# Side-chain chemistry of a minibinder against an Oceanospirillaceae ATPase

The largely helical site on this Oceanospirillaceae ATPase posed a problem of mixed chemistry. Its exposed valines, leucines and tryptophan lay among acidic residues on one stretch and basic residues on another, so a binder had to cover nonpolar surface while accommodating both kinds of charge.

Target sequence, possibly a single domain of the protein: MSYATVKEVLDYSQKLHHQTAIMFEQLRDKTQRERVDMVMKMLAAHEEHQAATTAAIRDDTSTEVLSEWHQLQVQQLGDIVDDCRNCHDDLSADELTDLALKINDYLIALYEQLAAEASSSRSRELFKELSSMEKVQKVQAVRAALSANDW

Starting 92-residue minibinder: GEEEEEEEDKIRIDDDLLESLIDRIEELVHEFEVSVSSGSSSDSSDGITKEELKSYIAKLRKLVKRTNADPDTIEERQQKLDRLDEILDKFQ

Predicted starting complex, target first:
Amino acid sequence: MSYATVKEVLDYSQKLHHQTAIMFEQLRDKTQRERVDMVMKMLAAHEEHQAATTAAIRDDTSTEVLSEWHQLQVQQLGDIVDDCRNCHDDLSADELTDLALKINDYLIALYEQLAAEASSSRSRELFKELSSMEKVQKVQAVRAALSANDW
Amino acid sequence: GEEEEEEEDKIRIDDDLLESLIDRIEELVHEFEVSVSSGSSSDSSDGITKEELKSYIAKLRKLVKRTNADPDTIEERQQKLDRLDEILDKFQ
């Protein structure tokens, strides 16, 4: 268990999404299969959008909110970073997709915990918005993985 | 003699990903069930309808056969998908 500021949480979330997007794009260079390429392209775009949106929200959030400290489950954050760092070690497209879904689950749970603990309505709304956006991305990832028509 | 349907035409899916997708569809079916039972919008403004969920269950039934899972695991997954279909069929 450890403590992090809201800014640190958002910086980390943005980095996770950005790194995941890069990994999906790198897998496109390794595949000759058009169906896999299209799915990886879609997932990369979704991850980059989430990274950009998280960064925009962070940049629009007051310094007072960004400086709030929260007790986090450090183990989970650290584990996700280590998993992404190890992704350059030959993850398959399916394994990376599964990891992205797990990252979504973690961030949703984290943001909902932070919303429940928020000291102000402004912080609560921030985390609810972030949770909702991760849930939308989770649905989009499921759609991408299951949208193979006649593949 | 392994006469498995080789995926010249179809992509074999990773077993862990398949399990994650089934779990996610199960969650979405239960959220749909709660939403409809409480009198919320029957056409989810979040974009998942009964028709879409049934379509995904049908795709998952096909994907269940395209993993390296043993036959008992395949049967368990098919039974779960059957139960999710039954839940959705209650709502018309």

All structures and binding effects described here were computed, not measured.

Initially, the binder's second helix placed Leu17 against target Asp94, Thr97 and Asp98, and Leu21 against target Val142, Ala145 and Leu146. Binder Arg24, Glu27 and Glu52 formed salt bridges with target Asp105, Lys138 and Arg143, respectively. Each variant was compared with its parent, the best design up to that point.

## p.Asp9Asn + p.Ile13Met

The variant p.Asp9Asn + p.Ile13Met was predicted to weaken binding and was discarded. In a binder loop, Ile13 had grazed target Asp94, whereas Met13 lay against target Trp151. The binder shifted, and its Asp14 lost a backbone hydrogen bond to target Asp94, which may have outweighed the new contact. Position 9, in the first helix, made no lasting contact in either form.

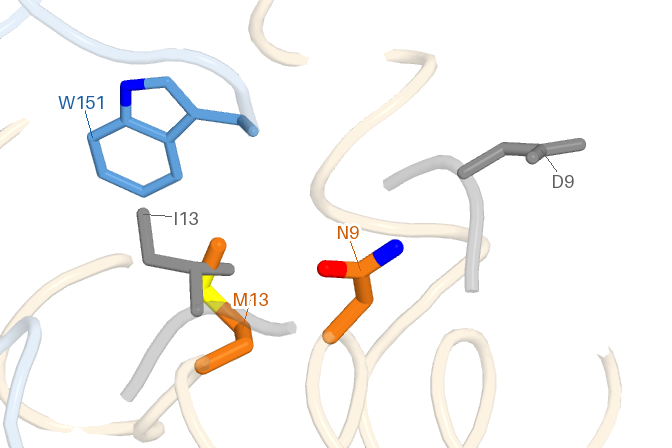
Substitutions p.Ile13Met and p.Asp9Asn with target Trp151, the parent overlaid on the new pose (old side chains gray, new ones orange, target residues blue). These views use one predicted model apiece and draw its polar contacts as dashes; a bond that most other predictions lack is treated as absent in the text.

## p.Ser20Tyr + p.Leu28Glu

Combining p.Ser20Tyr + p.Leu28Glu was expected to hurt binding severely, and the parent stood. On the second helix, Ser20 had hydrogen-bonded to target Asp98, and Leu28 had brushed target Val139. The variant could not be placed reliably, so crowding by the tyrosine ring and an unfavorable charge beside the valine remained conjectures.

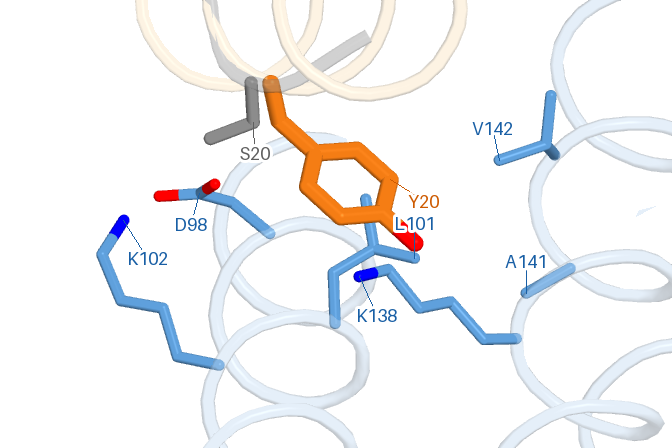
Substitution p.Ser20Tyr overlaid on the parent's pose, with target Asp98, Leu101 and Lys102.

## p.Ile48Glu + p.Lys59Met

Binding was predicted to weaken greatly with p.Ile48Glu + p.Lys59Met, which was dropped. Binder loop residue Ile48 had lightly touched target Val139 and Arg143, while Lys59, on the third helix, had hydrogen-bonded to the backbone of target Leu146. Methionine's side chain cannot donate that bond, although no dependable complex emerged to support this explanation.

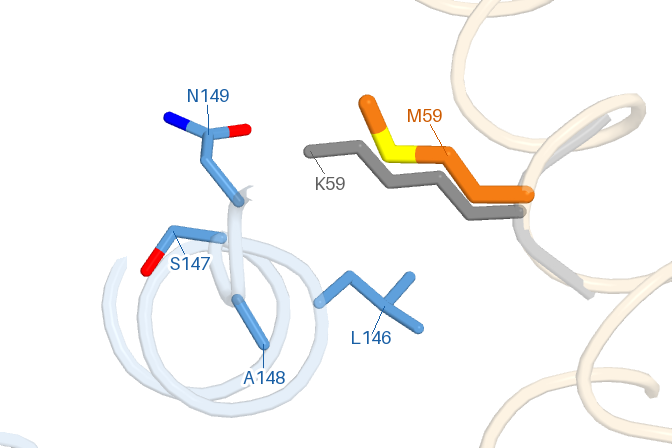
Substitution p.Lys59Met in the parent's pose, with target Leu146 through Asn149.

## p.Asp9Glu + p.Leu17Ser + p.Lys59Trp

The set p.Asp9Glu + p.Leu17Ser + p.Lys59Trp was expected to hurt binding badly and was not retained. Serine removed most of the side chain that had rested on target Asp94, Thr97 and Asp98, and a bulky ring replaced the lysine bonded to target Leu146. Either could have mattered more than position 9, which had lacked a stable contact, but the bound arrangement was uncertain.

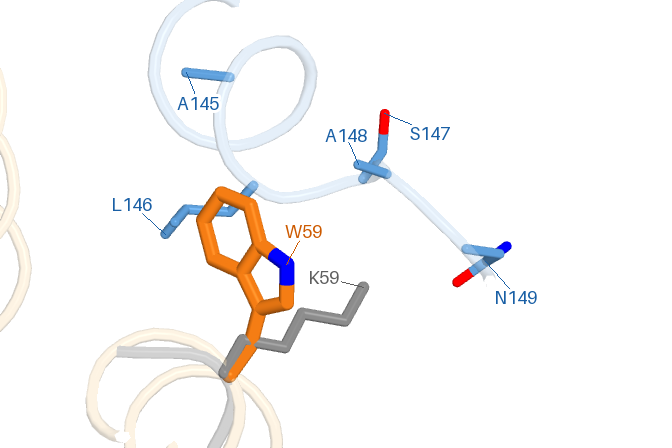
Substitution p.Lys59Trp superimposed on the parent's pose, with target Ala145 through Asn149.

## p.Leu17Ile + p.Glu52Leu + p.Leu63Pro

Together, p.Leu17Ile + p.Glu52Leu + p.Leu63Pro were predicted to weaken binding sharply, leaving the parent in place. Isoleucine altered the branching next to target Thr97, leucine could not keep the salt bridge to target Arg143, and proline risked distorting the third helix near target Leu146. Without a trustworthy model of the complex, none could be singled out.

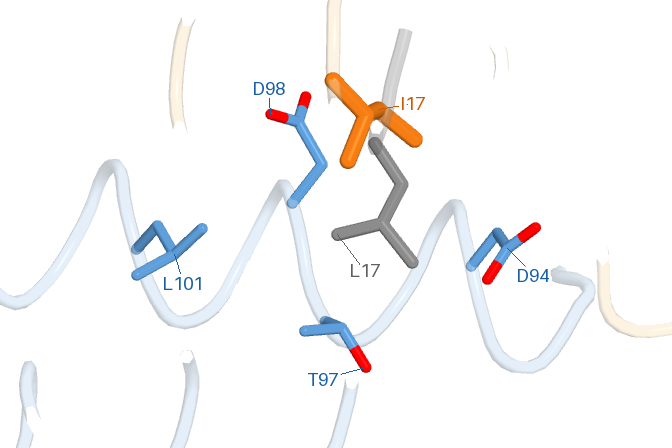
Substitution p.Leu17Ile with target Asp94, Thr97, Asp98 and Leu101.

## p.Leu28Ile + p.Leu63Ile

The pair p.Leu28Ile + p.Leu63Ile was predicted to strengthen binding, and this variant became the parent. Both leucines had only skimmed the target, whereas Ile28 settled against target Val139 and Ile63 against target Trp151. Binder Lys59 also gained a hydrogen bond to the backbone of target Asn149. Since leucine and isoleucine are isomers, the benefit probably came from shape.

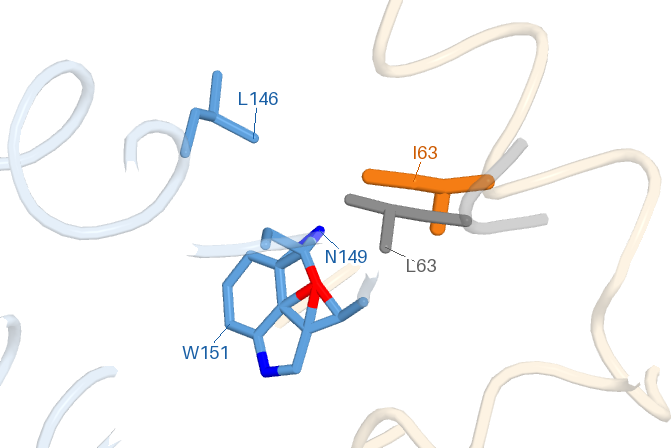
Substitution p.Leu63Ile with target Leu146, Asn149 and Trp151.

## p.Glu6Arg + p.Glu27Asp

Introducing p.Glu6Arg + p.Glu27Asp was expected to help binding, and both substitutions were carried forward. On the second helix, the shorter Asp27 kept the salt bridge to target Lys138 and stayed near the like-charged target Asp105. Position 6, in the first helix, had no persistent contact before or after. The contacts did not explain the gain.

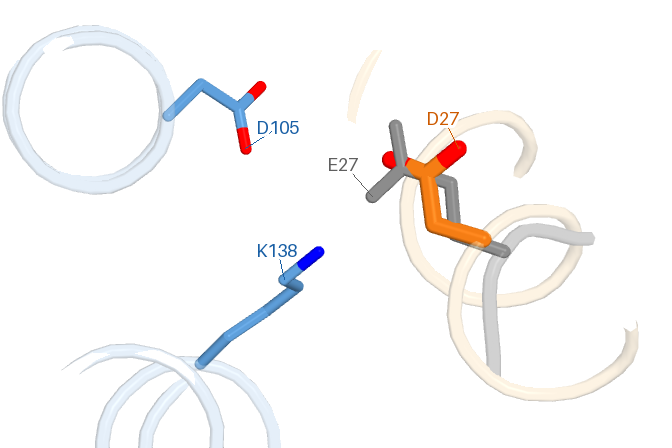
Substitution p.Glu27Asp with target Asp105 and Lys138.

## p.Arg24Gln + p.Glu31Ile + p.Lys59Ile

The variant p.Arg24Gln + p.Glu31Ile + p.Lys59Ile was predicted to weaken binding greatly and was rejected. It removed the second helix's salt bridges from Arg24 to target Asp105 and from Glu31 to target Lys135, along with the hydrogen bond from Lys59 to target Leu146. The binder adopted another pose, with Gln24 on target Gln140 and Ile59 on target Ile57 and Glu129. The charged residues may jointly have held it in register.

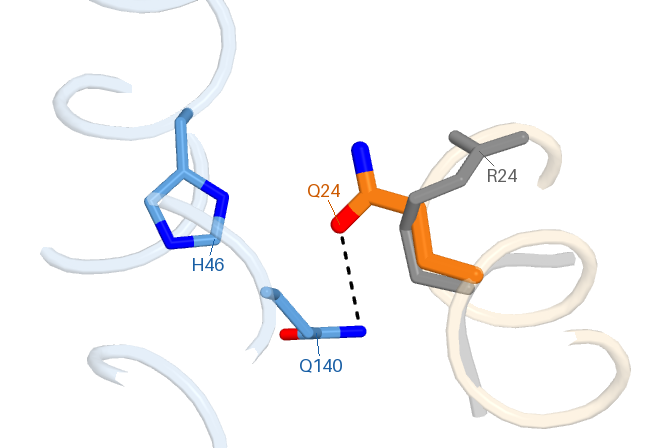
Substitution p.Arg24Gln with target His46 and Gln140, the parent overlaid on the new pose.

## p.Arg12Tyr + p.Ile28Val

Making p.Arg12Tyr + p.Ile28Val was expected to hurt binding severely, so neither was kept. Loop residue 12 lost its glancing contacts with target Asp94 and Trp151, and binder Leu17 parted from that tryptophan. Yet the smaller Val28 still met target Val139, and binder Arg24 gained hydrogen bonds. These changes accounted poorly for so large a loss.

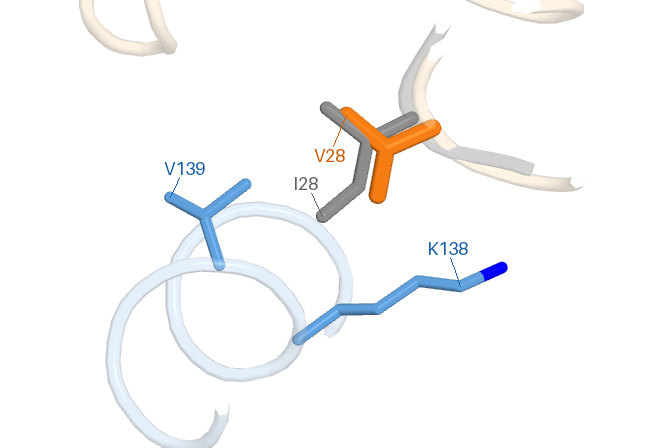
Substitution p.Ile28Val with target Lys138 and Val139.

## p.Ile13Val + p.Tyr56Lys

With p.Ile13Val + p.Tyr56Lys, binding was predicted to weaken drastically, and the parent remained. Binder Ile13 had rested on target Trp151, and third-helix Tyr56 on target Arg143 and Leu146. No reliable placement was found, but exchanging an aromatic face for a positive charge beside an arginine was a plausible cause.

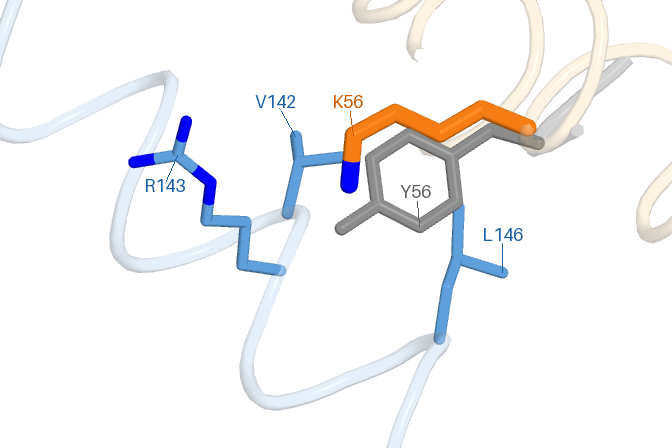
Substitution p.Tyr56Lys in the parent's pose, with target Val142, Arg143 and Leu146.

## p.Asp14Arg + p.Arg24Tyr + p.Asp46Glu

The combination p.Asp14Arg + p.Arg24Tyr + p.Asp46Glu was expected to hurt binding and was set aside. In the binder's loops, Arg14 turned a like-charge encounter with target Glu95 into a salt bridge, and residue 46 moved from target Val139 to Val136. Tyr24 preserved the arginine's packing and made hydrogen bonds, but gave up the salt bridge to target Asp105, perhaps the more valuable interaction.

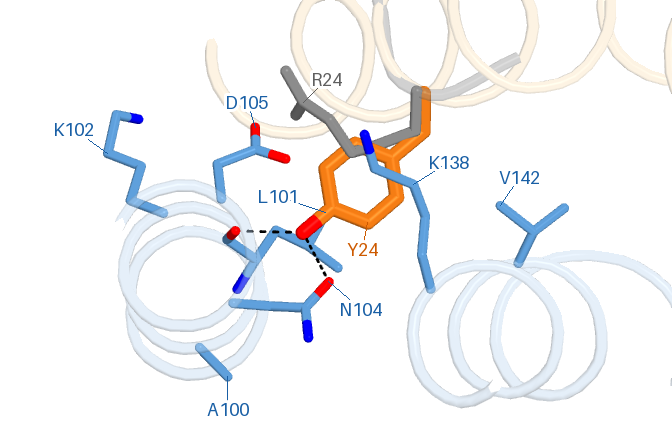
Substitution p.Arg24Tyr with target Leu101, Asn104, Asp105, Lys138 and Val142.

## p.Asp46Leu + p.Tyr56Trp + p.Leu60Ser

The set p.Asp46Leu + p.Tyr56Trp + p.Leu60Ser was predicted to strengthen binding and defined the new parent. Leu46 lay against target Lys135 as well as Val139, and the larger ring of Trp56 covered target Val139 and Val142 in addition to Arg143 and Leu146. On the third helix, Ser60 kept only a faint contact with target Leu146. Broader nonpolar coverage around the valines probably outweighed that loss, although no substitution was tested alone.

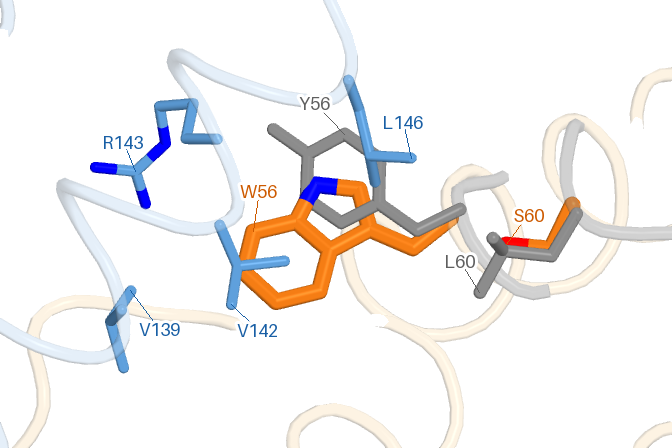
Substitutions p.Tyr56Trp and p.Leu60Ser with target Val139, Val142, Arg143 and Leu146.

## p.Glu31Arg + p.Arg66Lys

The pair p.Glu31Arg + p.Arg66Lys was expected to hurt binding and was not adopted. Reversing the charge at binder position 31 created a salt bridge to target Glu112 but replaced the one to target Lys135 with adjacent positive charges. Third-helix residue 66 also lost a marginal contact with target Trp151. The target's lysine may have been the better partner for position 31.

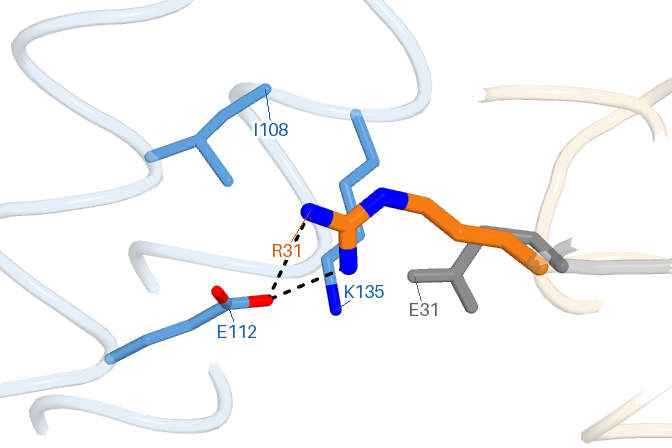
Substitution p.Glu31Arg with target Ile108, Glu112 and Lys135.

## p.Ser20Val + p.Ile28Leu

Binding was predicted to weaken steeply with p.Ser20Val + p.Ile28Leu, and the parent was retained. Val20 touched target Thr97 and Asp98 but lacked the hydroxyl that had bonded to the latter, while Leu28 kept contact with target Val139 but not Lys138. The binder shifted, and its Asp14 separated from target Asp94, suggesting that the original side chains had helped to position the helix.

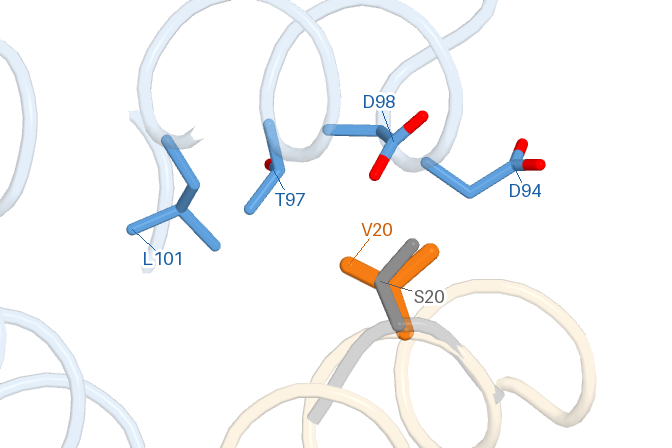
Substitution p.Ser20Val with target Asp94, Thr97, Asp98 and Leu101, the parent overlaid on the new pose.

## p.Ile11Asp + p.Ile28Met

The variant p.Ile11Asp + p.Ile28Met was expected to hurt binding and was discarded. Met28 still reached target Lys138 and Val139, but loop residue 11 no longer met target Trp151, and binder Asp27 lost its salt bridge to target Lys138. Either loss might have offset the new contacts around target Asn149 and Asp150.

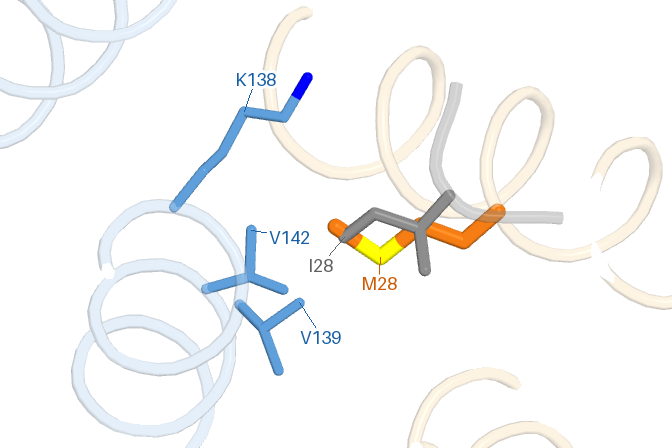
Substitution p.Ile28Met with target Lys138, Val139 and Val142.

## The resulting design and the preferences of the site

Best design overall: GEEEEREEDKIRIDDDLLESLIDRIEDIVHEFEVSVSSGSSSDSSLGITKEELKSWIAKSRKIVKRTNADPDTIEERQQKLDRLDEILDKFQ

This design carried p.Glu6Arg + p.Glu27Asp + p.Leu28Ile + p.Asp46Leu + p.Tyr56Trp + p.Leu60Ser + p.Leu63Ile. It was predicted to bind far better than the starting minibinder, with a confidently modelled interface.

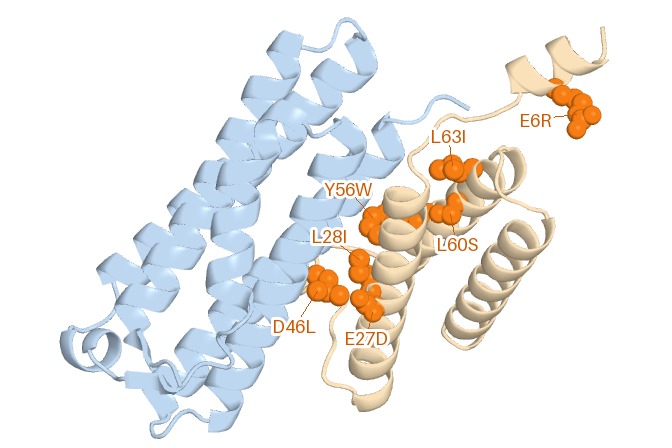
The final complex, with the target pale blue, the binder pale orange and side chains that differ from the start as orange spheres.

Because substitutions always came in groups, preferences at single positions were inferences. The predictions favored nonpolar cover over target Val139, Val142 and Leu146, supplied by binder Leu21, Ile28, Leu46, Ile48 and a broad aromatic ring at 56. Binder Ile11 and Ile63 covered target Trp151, and Leu17 lay over target Thr97. Around this packing, they favored a small hydrogen-bonding residue at 20 for target Asp98, arginine at 24 for target Asp105, lysine at 59 beside target Leu146, and acids at 27, 31 and 52 for target Lys138, Lys135 and Arg143, respectively.

The predictions disfavored variants that put charge at binder positions 11, 28, 48 or 56, removed those salt bridges, or replaced Leu17, Ser20 or Lys59. Even variants exchanging Ile28 for valine, leucine or methionine fared worse, suggesting that shape mattered there as well as hydrophobicity.